Biochemist: The target is a bacterial DNA polymerase beta domain protein region: MSVETRRLIAAITPILQRNRVVSAALFGSVARGEARPDSDLDLLVEFAPDVDLLDAAGLKLELEERLGRPVDLVSRRSLKPRLAPNILADCVPIL

The starting binder is a nanobody, numbered sequentially along its chain: EVQLVESGGGLVQAGGSLRLSCVASGITLGDHVMAWYRQPPGNERDWVATIFDEIIDYADSVKGRFTVSRDNAKNTLYLQMNSLEPEDTATYYCWDNENQIWGQGTLVTVSS

Here is the predicted structure of the unmutated complex.
Amino acid sequence: MSVETRRLIAAITPILQRNRVVSAALFGSVARGEARPDSDLDLLVEFAPDVDLLDAAGLKLELEERLGRPVDLVSRRSLKPRLAPNILADCVPIL
Amino acid sequence: EVQLVESGGGLVQAGGSLRLSCVASGITLGDHVMAWYRQPPGNERDWVATIFDEIIDYADSVKGRFTVSRDNAKNTLYLQMNSLEPEDTATYYCWDNENQIWGQGTLVTVSS
Repeated sequence: MSVETRRLIAAITPILQRNRVVSAALFGSVARGEARPDSDLDLLVEFAPDVDLLDAAGLKLELEERLGRPVDLVSRRSLKPRLAPNILADCVPIL
Repeated sequence: EVQLVESGGGLVQAGGSLRLSCVASGITLGDHVMAWYRQPPGNERDWVATIFDEIIDYADSVKGRFTVSRDNAKNTLYLQMNSLEPEDTATYYCWDNENQIWGQGTLVTVSS
């Protein structure tokens, strides 16, 4: 795992914790070490049960403001069961 | 094998201070994202602080009272806890993000 990825994890952890994220992982090009610093950030997240769509949109905006780059939040429930093992195999855990 | 061992917990009066230590083996502590968590009696673990390189962040409830630091020569992470309150009573855990492992924990009890 690169120094840049570790810095990224450390920077977003407090934001995820404040927004009641139960679990989180990086995936996609950042998780594979193939991203540029300004590449989109792909996050697989699980929220606490009472988090709604407005709360999730607020998290996305807060992360984008902190990082200066686009962030895609994917709910774990949004993954197709057949594809989930392949995506989870590439994940770098945050929480 | 990777191992984290916390120490320095104990009983302290409100307003007091403690310093916790987390000694790491099997990793170079400064190369990993590390964190402190705490678990109050009968409750879930709460995040306390995260450290990697110069990036250090704290939960709002401890900001200004707790300080994380690192001694790379001793491969040890510290949590300096000042102005302790009864609400800080918990078992405190060191956590290594990359390996997803916890230490055994050290109990801090703050009496009023």

Where does it sit?

Structural biologist: On a helical stretch of the target running from V3 to Q17, and on the nearby loop residues P93, I94 and L95. The site mixes hydrophobic side chains with the positive charges of R6 and R7. Every structure and binding verdict here comes from computation rather than experiment.

Biochemist: With the starting design as the current lead, what does N97A in CDR3 do?

Structural biologist: It is predicted to be severely damaging. The binder's N97 hydrogen-bonds to the target backbone at P93 and I94. Alanine has no side-chain amide to do that, and the design has no reliable pose.

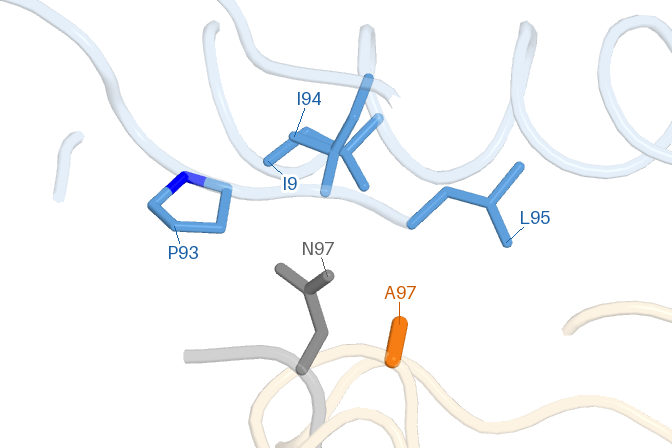
N97A beside target I9, P93, I94 and L95, with the old side chain gray, the new one orange and the target residues blue. The close-ups each come from a single predicted structure, whose polar contacts are dashed; the discussion ignores those that don't recur across predictions.

Biochemist: And I55A in CDR2?

Structural biologist: That is also predicted to be very damaging. I55 rests against target R7 and A10. Alanine probably leaves a gap against the helix, and the placement of the nanobody becomes uncertain.

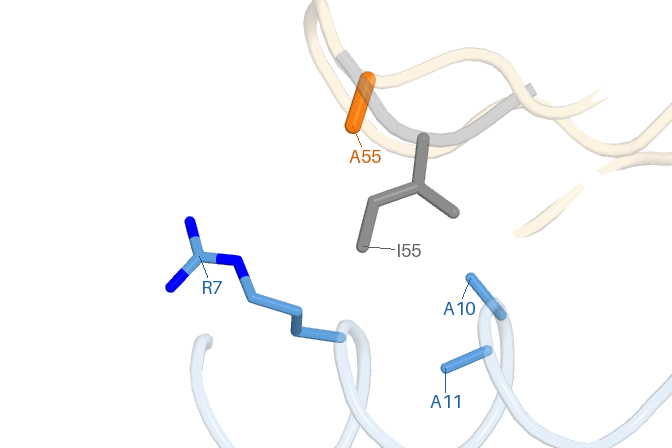
I55A with target R7, A10 and A11.

Biochemist: What about W95M in CDR3?

Structural biologist: It is predicted to be tolerated, with no real gain, so the current lead stays. The tryptophan lies against target L95, whereas methionine makes no lasting contact, and the binder's V33 also loses touch with target A10. Those contacts appear dispensable.

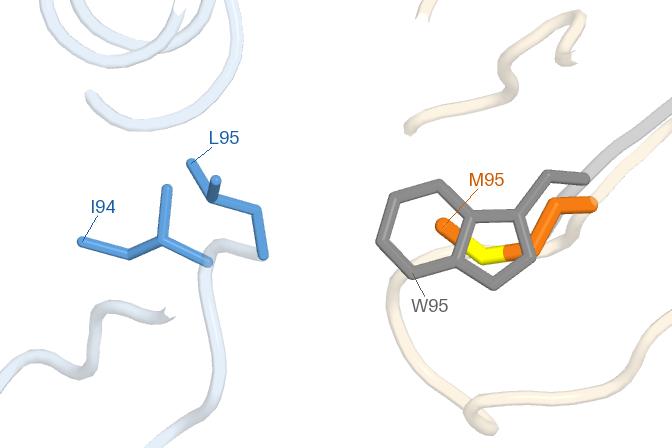
W95M near target I94 and L95.

Biochemist: How does D57I in CDR2 fare?

Structural biologist: The prediction is that it's heavily damaging. D57 sits against target P14, which might seem to suit a hydrophobic residue, yet isoleucine yields no dependable pose. The spot may need a small or polar side chain.

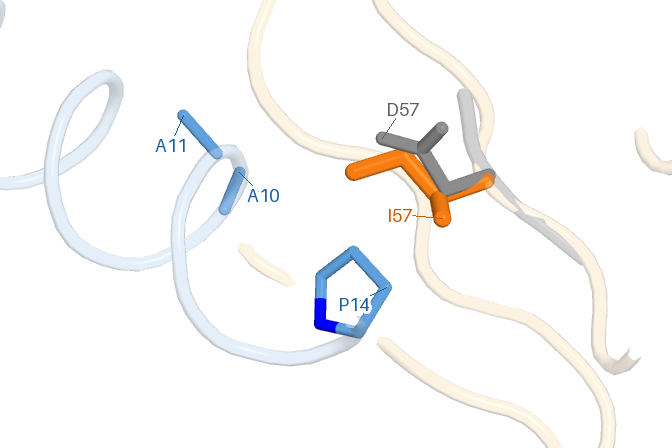
D57I laid onto the earlier design's pose, with target A10, A11 and P14.

Biochemist: Suppose E54R in CDR2 comes together with E98Y in CDR3.

Structural biologist: The pair is predicted to be severely damaging. E54 forms a salt bridge with target R7, while E98 forms one with R6 and touches M1. Both acids go, a positive charge arrives near R7, and no clear pose remains. Poorer charge matching is a likely cause, though I can't divide the blame.

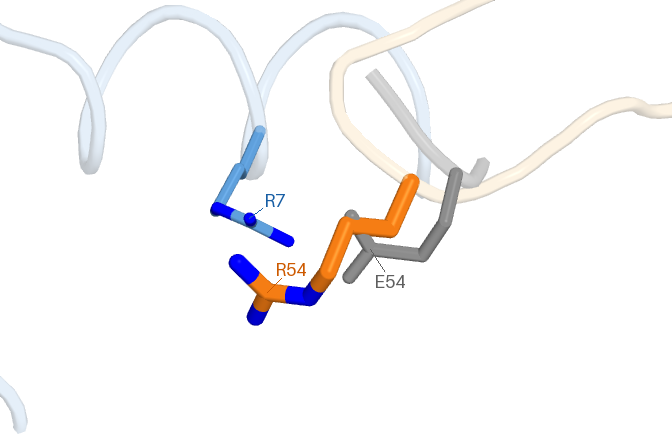
E54R laid onto the earlier design's pose, with target R7.

Biochemist: And D31Y in CDR1 with W95H?

Structural biologist: This combination is predicted to be tolerated, about level with the current lead, which is kept. The binder's position 31 hydrogen-bonds to target R6 through its backbone, so tyrosine preserves the bond. Histidine, like methionine, gives up the contact with target L95.

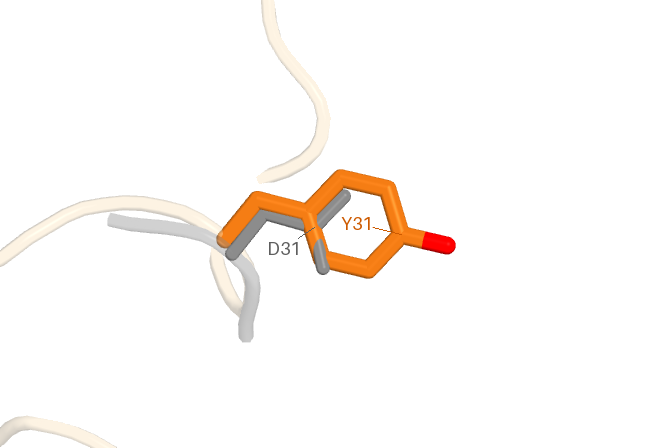
D31Y, with no target residue close enough to be drawn.

Biochemist: What happens with N97S?

Structural biologist: Serine is predicted to be strongly damaging, and the design has no trustworthy pose. It can hydrogen-bond, but it is shorter than asparagine and may not reach the target backbone at P93 and I94. Polarity alone seems insufficient.

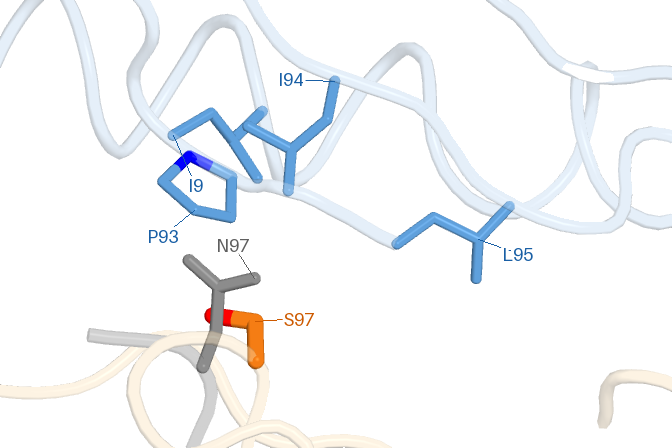
N97S with target I9, P93, I94 and L95.

Biochemist: How about F52D in CDR2 plus N97A?

Structural biologist: Together they are predicted to be very damaging. The ring of F52 lies across target V3, R6 and R7, a surface aspartate could hardly cover, and the N97 amide is gone too. No pose is convincing, but N97A does that alone, so we learn little about F52D.

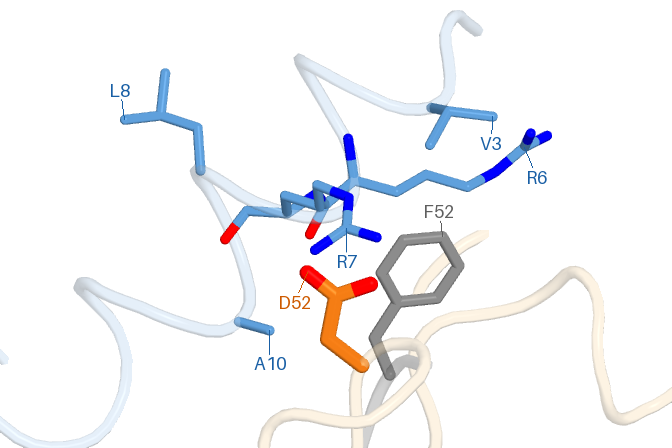
F52D laid onto the earlier design's pose, with target V3, R6, R7, L8 and A10.

Biochemist: And V33L in CDR1 with N97Y?

Structural biologist: That design is predicted to be severely damaging as well, with no settled placement. V33 nestles against target R6, I9 and A10, where leucine could be crowded. Tyrosine puts a bulky ring where the amide meets the target loop. Given the other mutations at 97, that could be enough, so leucine's effect stays unknown.

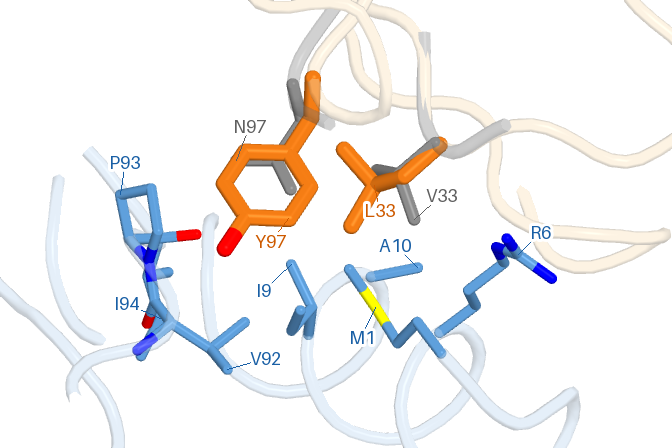
N97Y and V33L laid onto the earlier design's pose, with target M1, R6, I9, A10, V92, P93 and I94.

Biochemist: What does N99D in CDR3 do?

Structural biologist: It is predicted to be advantageous, and this design becomes the current lead. Neither asparagine nor aspartate holds a steady contact with the target, so the contacts don't explain it. The added negative charge might complement the target's arginines from a distance, or influence the shape of CDR3.

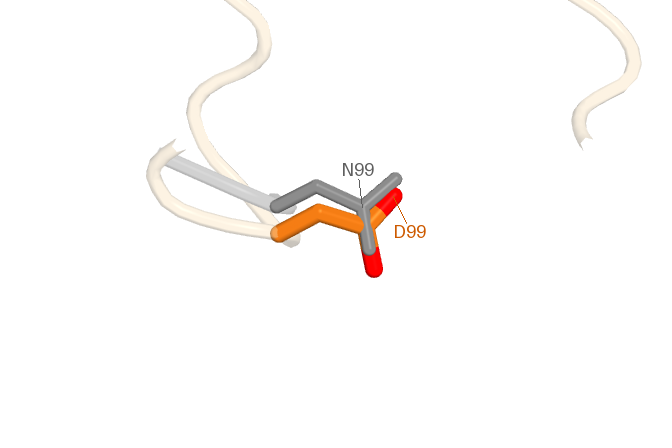
N99D, with no target residue close enough to be drawn.

Biochemist: With D99 carried forward, what about Q100V in CDR3?

Structural biologist: Valine there is predicted to be highly damaging. Q100 leans on target P93, and the mutant lacks a credible pose. A shorter, branched side chain may fail to reach the proline or may distort the binder's loop.

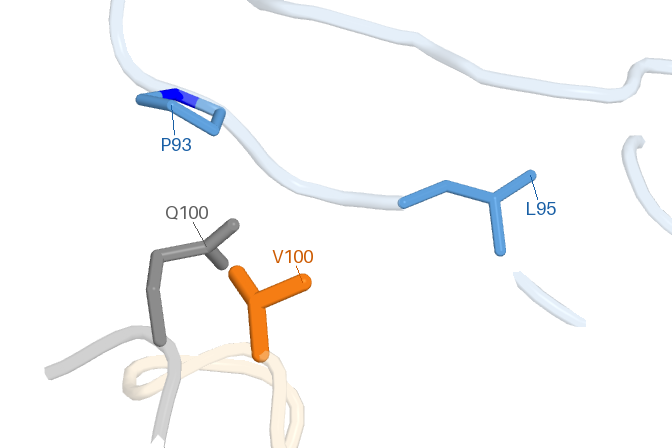
Q100V near target P93 and L95.

Biochemist: And V33Q?

Structural biologist: Its predicted effect is severely damaging. In the current lead, V33 fits against target R6 and I9. Glutamine is longer and polar, probably a poor match for that snug spot, and the pose becomes unreliable.

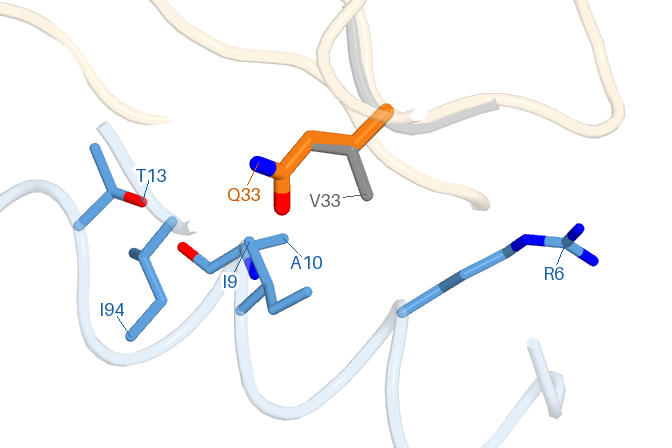
V33Q laid onto the earlier design's pose, with target R6, I9, A10, T13 and I94.

Biochemist: How does D31I compare?

Structural biologist: It is predicted to be damaging, though less drastically. The backbone hydrogen bond to target R6 survives, so the contacts give no reason. Lost charge is an incomplete explanation, since tyrosine was tolerated alongside W95H. Perhaps isoleucine's branching suits CDR1 poorly.

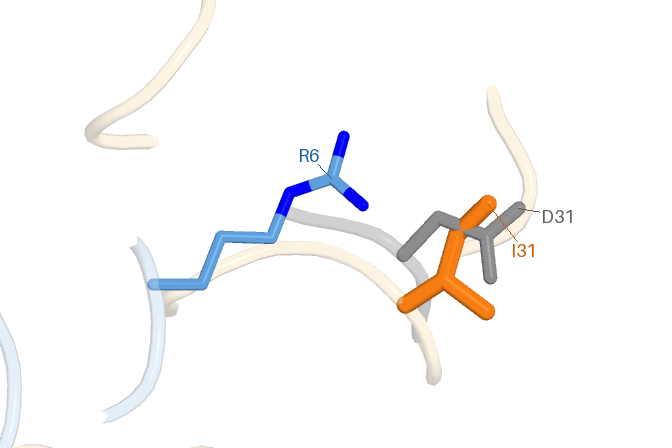
D31I with target R6.

Biochemist: What about D31E together with D53E in CDR2?

Structural biologist: The pair is predicted to be advantageous, and both mutations enter the current lead. E31 keeps the backbone bond to target R6, and E53 keeps the salt bridge to R7. Each acid grows by a methylene, which may ease the geometry while preserving charge, but neither can be credited separately.

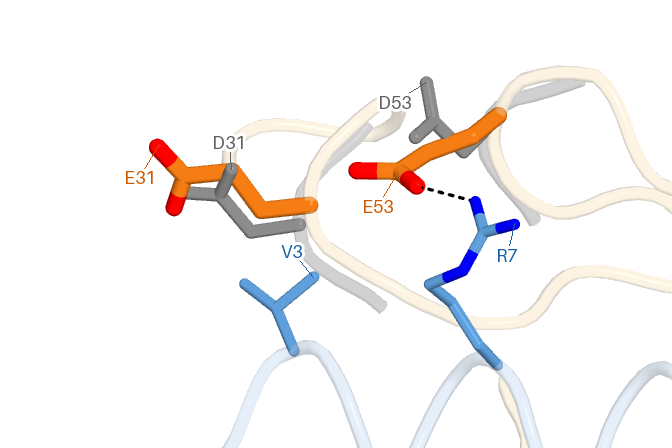
D53E and D31E with target V3 and R7.

Biochemist: And W95S on that background?

Structural biologist: This mutation is predicted to be damaging. The contact with target L95 disappears, as does the hydrogen bond from the binder's N97 to target P93. Methionine and histidine also lacked the L95 contact and were tolerated, so I suspect serine is too small to support CDR3.

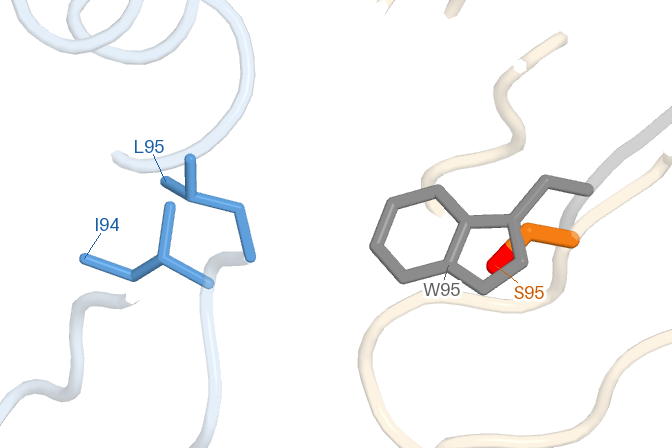
W95S near target I94 and L95.

Biochemist: What comes of E31W with Q100A?

Structural biologist: The combination is predicted to be severely damaging, leaving no dependable pose. E31, which bonds to target R6 through its backbone, becomes a large aromatic residue, and the glutamine lying against target P93 is cut short. The Q100V result makes me suspect position 100, but either mutation could contribute.

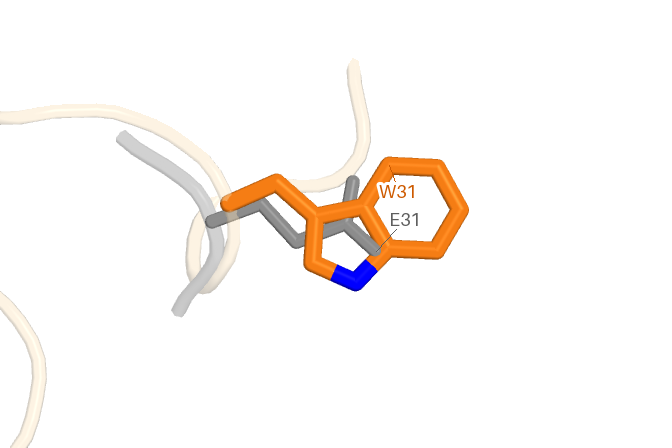
E31W, with no target residue close enough to be drawn.

Biochemist: How about E98D?

Structural biologist: It is predicted to be advantageous and joins the current lead. Aspartate keeps the salt bridge to target R6 and now packs against that arginine instead of M1. The binder's W47 gains contact with target T13, while N97 loses its bond to P93 but retains I94. The shorter acid may seat the nanobody more closely on the helix.

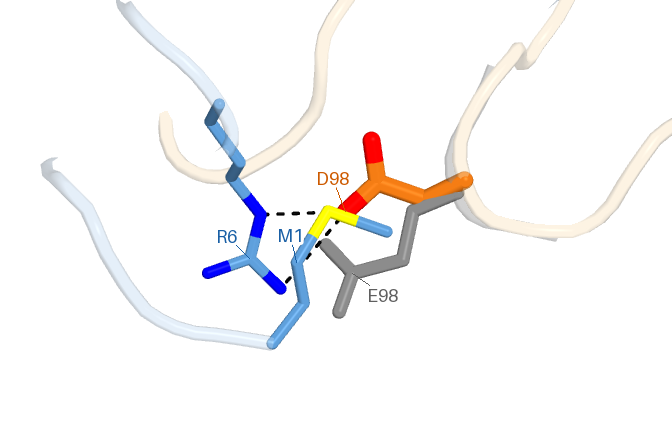
E98D with target M1 and R6.

Biochemist: And D57L?

Structural biologist: Leucine is predicted to be very damaging, so the current lead is unchanged. It touches target A11 as well as P14, and the binder's N97 gains packing against target I94, so the contacts don't account for the drop. With isoleucine also faring badly, I infer that aspartate's charge or compactness matters here.

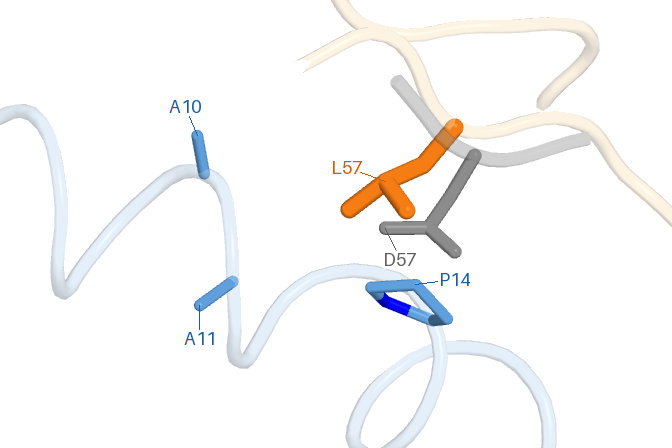
D57L with target A10, A11 and P14.

Biochemist: Which design is best overall?

Structural biologist: The one carrying D31E, D53E, E98D and N99D. It is predicted to be far better than the start, with a confidently modelled interface: EVQLVESGGGLVQAGGSLRLSCVASGITLGEHVMAWYRQPPGNERDWVATIFEEIIDYADSVKGRFTVSRDNAKNTLYLQMNSLEPEDTATYYCWDNDDQIWGQGTLVTVSS

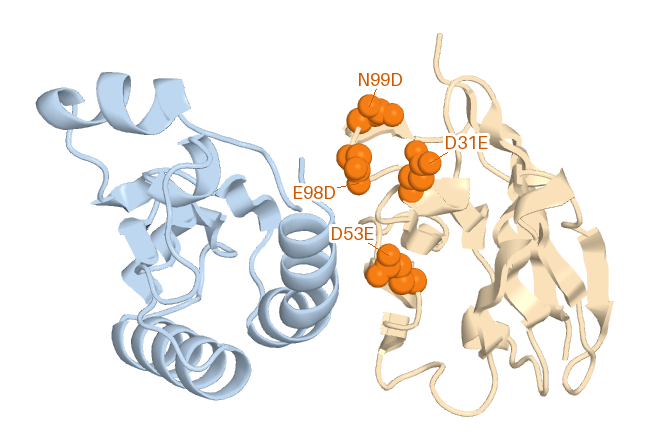
The whole final complex, with the target pale blue, the binder pale orange and the side chains that differ from the start as orange spheres.

Biochemist: So what does this target want from a binder?

Structural biologist: The predictions favor acids around its arginines: D98 at target R6, and E53 and E54 at R7. They also favor D99 and, together with E53, E31. Against the helix they favor a compact hydrophobic V33, the bulk of I55, and D57 beside target P14. At the target loop they favor N97's amide bonding to the backbone of I94, and Q100 against P93.

The binder's F52 covers target V3, R6 and R7, while framework Y37 hydrogen-bonds to Q17 and W47 lies against T13, P14 and Q17, though no design isolates their contributions. Position 95 is more forgiving, apparently provided it keeps some bulk.

The predictions argue against replacing N97, shortening I55 or Q100, or stripping the acids at 54 and 98 together. They also disfavor glutamine at 33, isoleucine at 31, and isoleucine or leucine at 57, where even added hydrophobic contact brings no predicted benefit.